Biochemist: The target is the sulfurtransferase TusA: MTENENIKPKLLVDCVGLYCPIPIFNTATEMEKLMPGEVLEMVTGDPAAVQDIPRWAKRAGHKLIKLFKEGEQFHFLIQKG

The starting nanobody, numbered sequentially along its chain, is: DVQLVESGGGLVQPGGSLRLSCAASGFTSSINFMSWFRQAPGKEREFIGAILIKNGITYYADSEKGRFTISRDNSKNTLYLQMNSLRPEDTAVYYCAAYVRLSLSAHGYIEYWGQGTLVTVSS

Modelled complex:
């Protein structure tokens, strides 16, 4: 698998050790820095984010591209709409 | 330093409405976002919703979507929670929180909490 098949985020939002509502607002705040089509990655150990982030992204007009778990952390790749 | 004072709690009948207030004072210009939580007897503290101060965008937990509305009076630094169609299971202490971003770290916030206001929904 090549690097081009993996989504390459422009910005990483580190929310490790944070929980609701902080990961949502950190993600929303940092998304304002991106142009449409650019991808943000957010990382958190908060299991509530698995439901909260996709719902927020849909309401905000963004697209959840990928959600995966690595170790104890959930990774969210979100494309600005 | 930020101080938060909740008010507006009380006894209300099922089906009724109640509006809670959270007055913020102190270094309120430094607040990034504010939120409402509640804690029912014997349960964990539950997130209700939040508002980003800069642009007024709101986010709500799924469980109370549609019955509760968060709003803010910019001129008075006051956060509101409008609660409609109240049920006995809404009985809880309701807390207001404010979050101030540490300027040197995107990761950290200082959290300020009010003392809470009791809402009892009972016939």
């Amino acid at each position: 698998m090549t690097e081009n098949e993996n989504i390459k985020p422009k910005l990483l939002v580190d929310c490790v050790g944070l929980y609701c509502p902080i990961p949502i607002f950190n993600t929303a705040t940092e998304m304002e820095k991106l142009m449409p089509g650019e991808v943000l990655e957010m990382v958190t150990g908060d299991p509530a984010a698995v439901q909260d982030i996709p719902r927020w992204a849909k309401r905000a007009g963004h697209k959840l591209i990928k959600l995966f778990k690595e170790g104890e952390q959930f990774h969210f790749l979100i494309q600005k709409g | 330093d930020v101080q938060l004072v909740e008010s507006g709690g009380g006894l209300v009948q099922p089906g009724g409405s109640l509006r809670l207030s959270c007055a913020a004072s102190g270094f309120t210009s430094s607040i990034n976002f504010m939120s409402w939580f509640r804690q029912a007897p014997g349960k964990e503290r539950e997130f209700i919703g939040a508002i980003l101060i800069k642009n007024g965008i709101t986010y709500y937990a799924d469980s109370e979507k549609g019955r509760f509305t968060i709003s803010r009076d910019n001129s008075k630094n006051t956060l509101y929670l409008q609660m409609n169609s109240l049920r006995p299971e809404d009985t809880a202490v309701y807390y207001c929180a404010a979050y101030v971003r540490l300027s040197l770290s995107a990761h950290g916030y200082i959290e300020y909490w009010g003392q809470g206001t009791l809402v009892t929904v009972s016939s």

Structural biologist: Every structure and binding outcome here is predicted, and none is measured.

Biochemist: What does E111A do in CDR3?

Structural biologist: It ranks worse than the starting design, our reference. The binder's Glu111 only grazes target Ile22, and the alanine mutant cannot be placed reliably, so the contacts leave the loss unexplained.

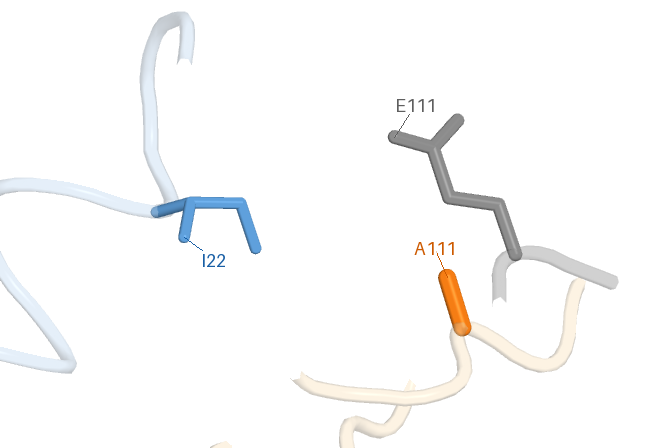
E111A is shown near Ile22, with the old side chain gray, the new one orange and the target blue. Only one of the repeated predictions is pictured each time, with dashes for its possible hydrogen bonds; a bond that most other predictions lack is treated as absent in the text.

Biochemist: And N55T, in CDR2?

Structural biologist: That is predicted to be neutral. The binder's Asn55 has no consistent partner on TusA, and the mutant's placement is uncertain.

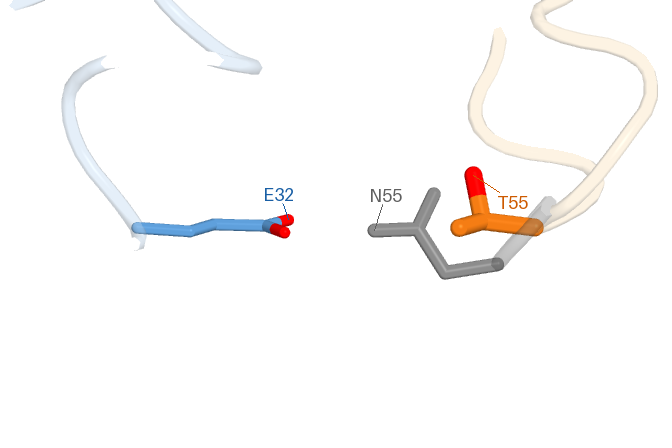
N55T is shown with target Glu32.

Biochemist: What about T58D+E111V?

Structural biologist: The ranking hardly moves, so the reference stays. In CDR2, Asp58 forms a salt bridge with target Arg59, which threonine only brushed, while Val111 makes no lasting contact. The binder's Phe33 and Ala50 come off target Pro21, which may offset the new charge pair.

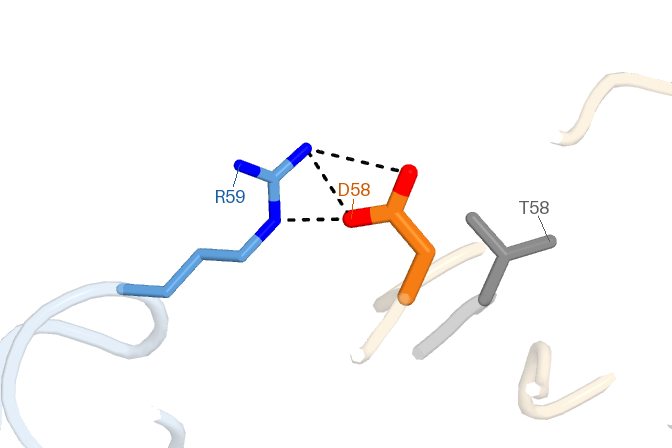
T58D appears beside target Arg59.

Biochemist: How does I57F+Y109W fare?

Structural biologist: The modelled interaction gets much stronger, and this becomes the reference. In CDR2, Ile57 scarcely reached target Phe25, whereas Phe57 lies against the helical residues Trp56, Arg59 and Ala60. In CDR3, Trp109 keeps tyrosine's contact with target Ile22 and hydrogen bond to Asn26, and adds packing against Phe25.

Elsewhere, the binder's Tyr59, Tyr99 and Ala106 gain contacts, while Phe33 and Ala50 lose some. The larger aromatic groups plausibly bury more surface, but neither change can be credited alone.

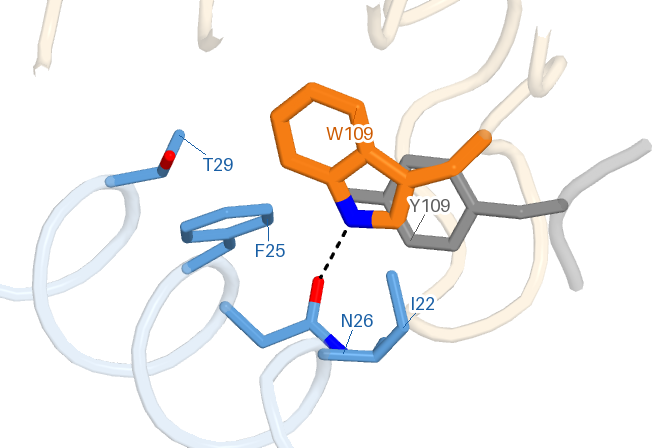
Y109W is drawn among target Ile22, Phe25, Asn26 and Thr29.

Biochemist: What happens with F57L?

Structural biologist: It ranks about level, and Phe57 is retained. Leucine loses target Trp56 but still covers Arg59 and Ala60, suggesting that a nonpolar side chain reaching those two is enough.

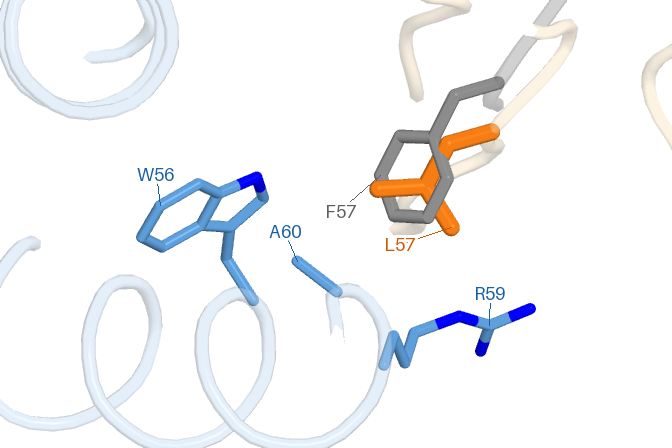
F57L is shown with target Trp56, Arg59 and Ala60.

Biochemist: And T58V+A106R?

Structural biologist: That mutant is a poorer predicted binder. In the reference, the backbones of binder Thr58 and Ala106 hydrogen-bond to target Arg59 and Asn26, respectively. Neither replacement holds a steady contact. The new side chains may shift their loops, though either could be responsible.

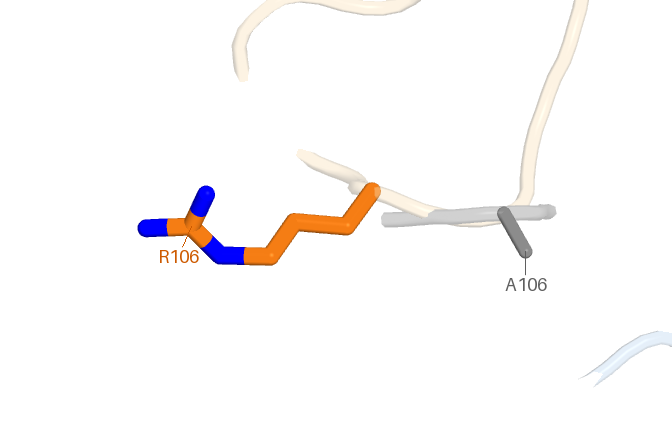
A106R is shown with the old binder overlaid on the new pose and no target residue near enough to draw.

Biochemist: What comes of S105N+H107K in CDR3?

Structural biologist: The pair is predicted to be deleterious. Binder position 105 has no stable contact either way. Lys107 trades histidine's packing against target Leu18 for contacts with Val16 and Asp14, including a salt bridge. Despite further gains elsewhere, the binder's Tyr99 and Trp109 both leave target Phe25, and that lost aromatic packing may outweigh them.

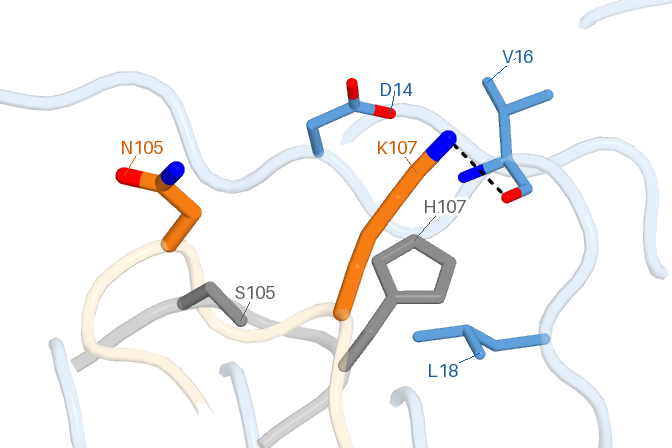
S105N+H107K appears with target Asp14, Val16 and Leu18.

Biochemist: How about L52Q, in CDR2?

Structural biologist: It is a far better predicted binder and becomes the reference. Leu52 merely skimmed target Glu32, offering a carboxylate nothing but hydrocarbon. Glutamine donates a hydrogen bond to it. That polar match probably explains the gain, even though the binder's Tyr59, Ala106 and His107 give up contacts.

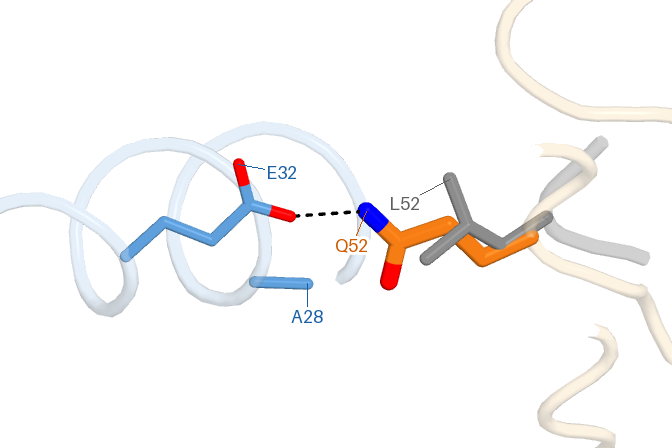
L52Q is drawn with target Ala28 and Glu32.

Biochemist: What does F33W do in CDR1?

Structural biologist: The modelled interaction is essentially unchanged, so Phe33 stays. Either ring rests against target Phe25 and Ala28. The binder's Tyr59 picks up hydrogen bonds to target Asp52, without evident benefit.

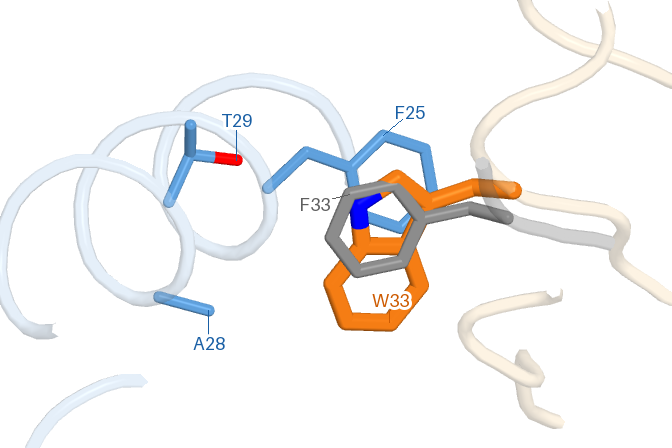
F33W is shown beside target Phe25, Ala28 and Thr29.

Biochemist: And F57D?

Structural biologist: The modelled interaction gets weaker. Phenylalanine's packing against target Arg59 and Ala60 disappears, and aspartate finds no steady partner, even with an arginine nearby. This patch seems to reward nonpolar coverage over opposite charge.

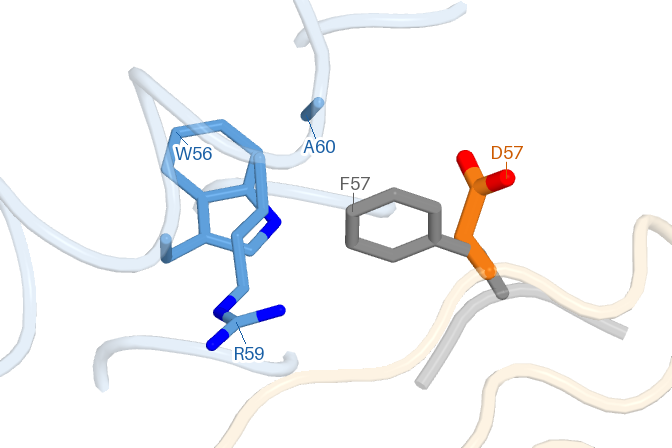
F57D appears with target Trp56, Arg59 and Ala60.

Biochemist: Where does F33K+Y59L land?

Structural biologist: It ranks far worse. In the reference, binder Phe33 meets target Phe25 and Ala28, while Tyr59 in CDR2 meets target Ile24, Phe25 and Trp56. The mutant has no reliable binding geometry. Removing both rings from this hydrophobic surface while adding a charge is a likely cause, but the effects cannot be separated.

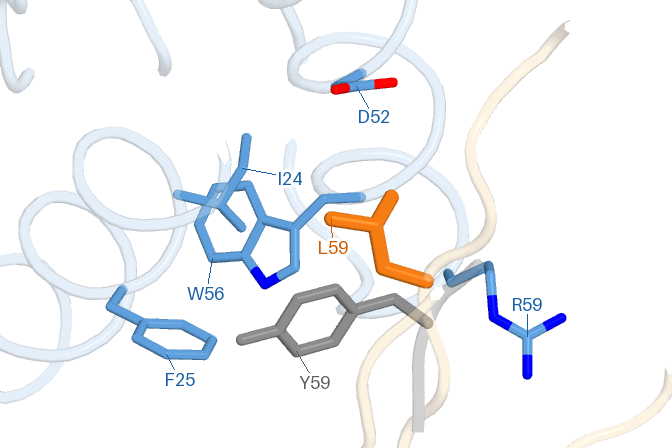
Y59L is drawn with target Ile24, Phe25, Asp52, Trp56 and Arg59.

Biochemist: What about A106P?

Structural biologist: It is predicted to be beneficial and joins the reference. Ala106 had no persistent contact at this stage. Proline nestles against target Asp14 and restores the backbone hydrogen bond to Asn26, perhaps because its ring holds CDR3 in a suitable shape. The binder's Tyr59 also gains packing and hydrogen bonds with target Asp52.

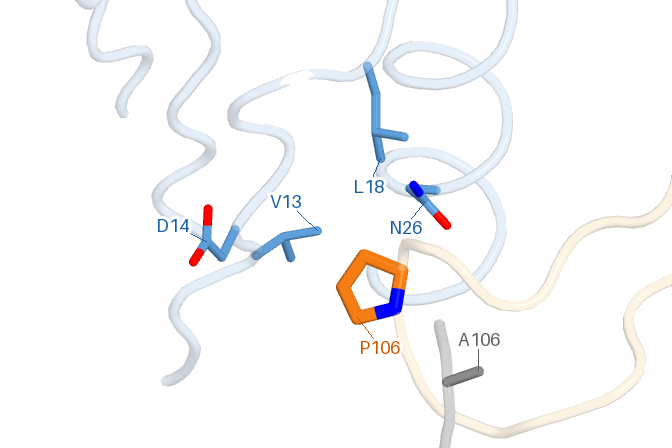
A106P is shown with target Val13, Asp14, Leu18 and Asn26, the old binder overlaid on the new pose.

Biochemist: How does Y59F compare?

Structural biologist: It ranks about the same, and tyrosine is kept. Phenylalanine loses the hydrogen bonds to target Asp52 and the packing against Asp52 and Arg55, but still touches Ile24 and Trp56. The ring apparently matters more than the hydroxyl.

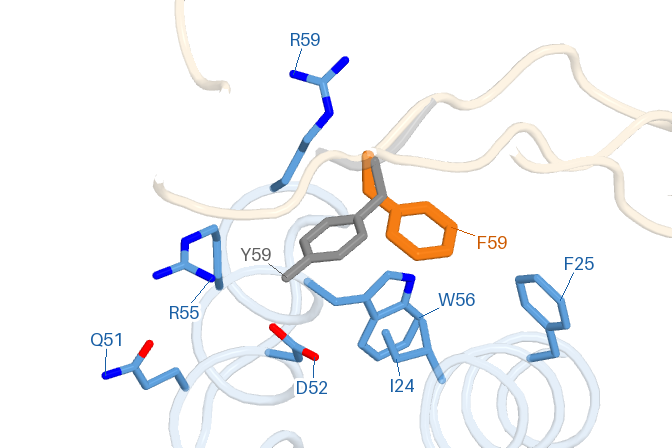
Y59F appears among target residues including Ile24, Asp52, Arg55 and Trp56.

Biochemist: And F57W+P106K?

Structural biologist: The modelled interaction gets much weaker. Trp57 keeps target Ala60 but loses Trp56 and Arg59. Lys106 loses target Asp14 and the hydrogen bond to Asn26, although the binder's Arg101 now bonds to that asparagine. Binder Tyr99 also leaves target Pro21. Excess bulk at 57 and a looser CDR3 could both contribute.

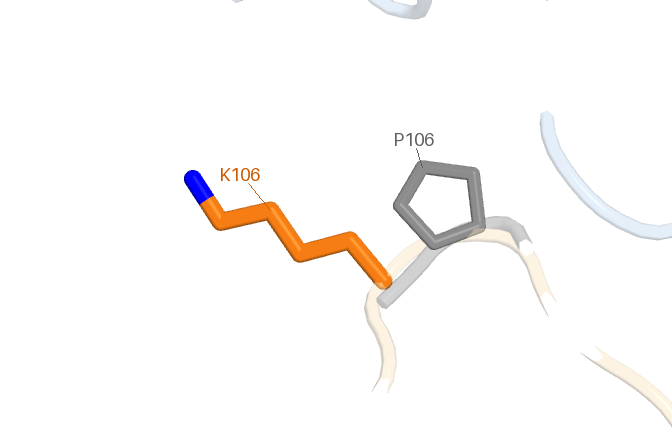
P106K is shown with the old binder superimposed on the new pose and no target residue within drawing range.

Biochemist: What happens with F33L+Y59F?

Structural biologist: It is a much poorer predicted binder. Leu33 still touches target Phe25 and adds Pro21, while Phe59 keeps tyrosine's packing without its hydrogen bonds. Amid other rearrangements, binder Gln52 loses its bond to target Glu32, Phe57 leaves target Ala60, and Tyr99 leaves target Phe25. Since Y59F alone is neutral, suspicion falls on F33L or the combination. A ring at 33 may keep its neighbours aligned.

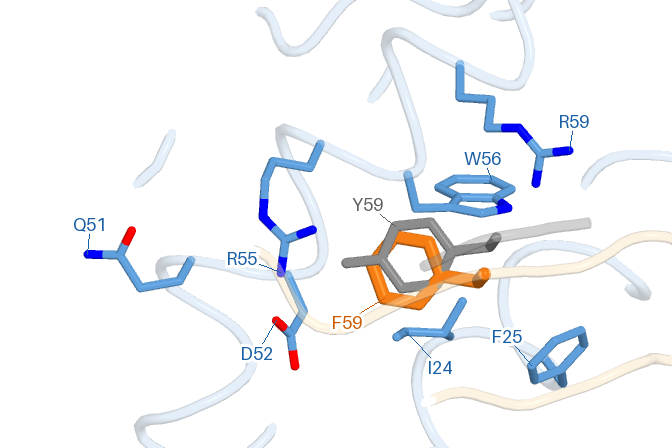
Y59F is drawn with target residues including Ile24, Phe25, Asp52 and Trp56.

Biochemist: What does F57Y do?

Structural biologist: It ranks worse. Like tryptophan, tyrosine retains target Ala60 but loses Trp56 and Arg59. Leucine manages without Trp56, so losing Arg59 looks the likelier cost, perhaps because the added hydroxyl displaces the ring.

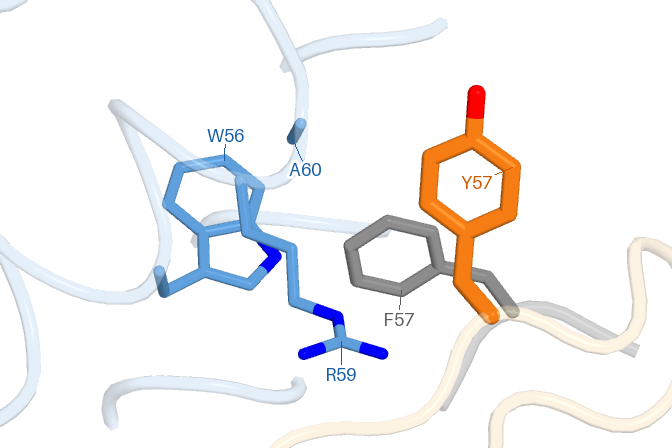
F57Y is shown beside target Trp56, Arg59 and Ala60.

Biochemist: Which design comes out best overall?

Structural biologist: I57F+Y109W+L52Q+A106P ranks far better than the start, with a confidently predicted interface. Its sequence is: DVQLVESGGGLVQPGGSLRLSCAASGFTSSINFMSWFRQAPGKEREFIGAIQIKNGFTYYADSEKGRFTISRDNSKNTLYLQMNSLRPEDTAVYYCAAYVRLSLSPHGWIEYWGQGTLVTVSS

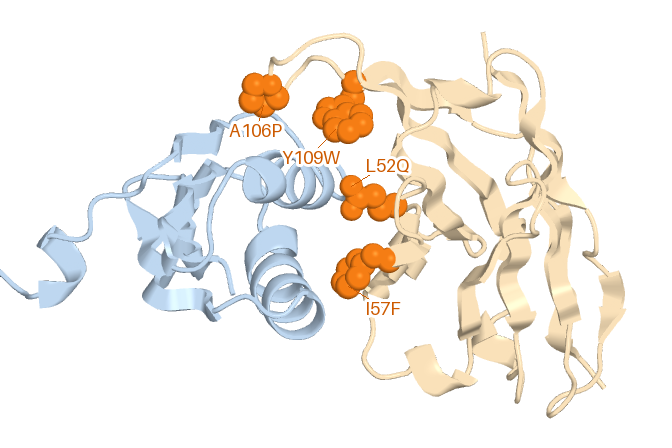
The whole final complex has the target in pale blue, the binder in pale orange and the changed side chains as orange spheres.

Biochemist: So what does TusA want from a binder?

Structural biologist: The predictions favor aromatic coverage of its hydrophobic surface around Pro21, Ile22, Ile24, Phe25 and Trp56. The binder supplies this through Phe33, Tyr59, Tyr99 and Trp109, with framework Phe37 and Phe47, although positions 37, 47 and 99 are never varied. Tryptophan also serves at 33, and phenylalanine at 59. Binder position 57 suits phenylalanine or leucine lying against target Arg59 and Ala60.

Around that core, the models favor glutamine at 52 to hydrogen-bond with target Glu32, proline at 106 with its backbone bonded to target Asn26, and keeping Thr58's backbone bond to target Arg59. They argue against aspartate or tyrosine at 57 and alanine at 111. Less directly, from paired changes, they disfavor removing the ring at 33, tryptophan at 57, and long positive side chains at 106 or 107. An added salt bridge appears to be no reason to give up existing packing.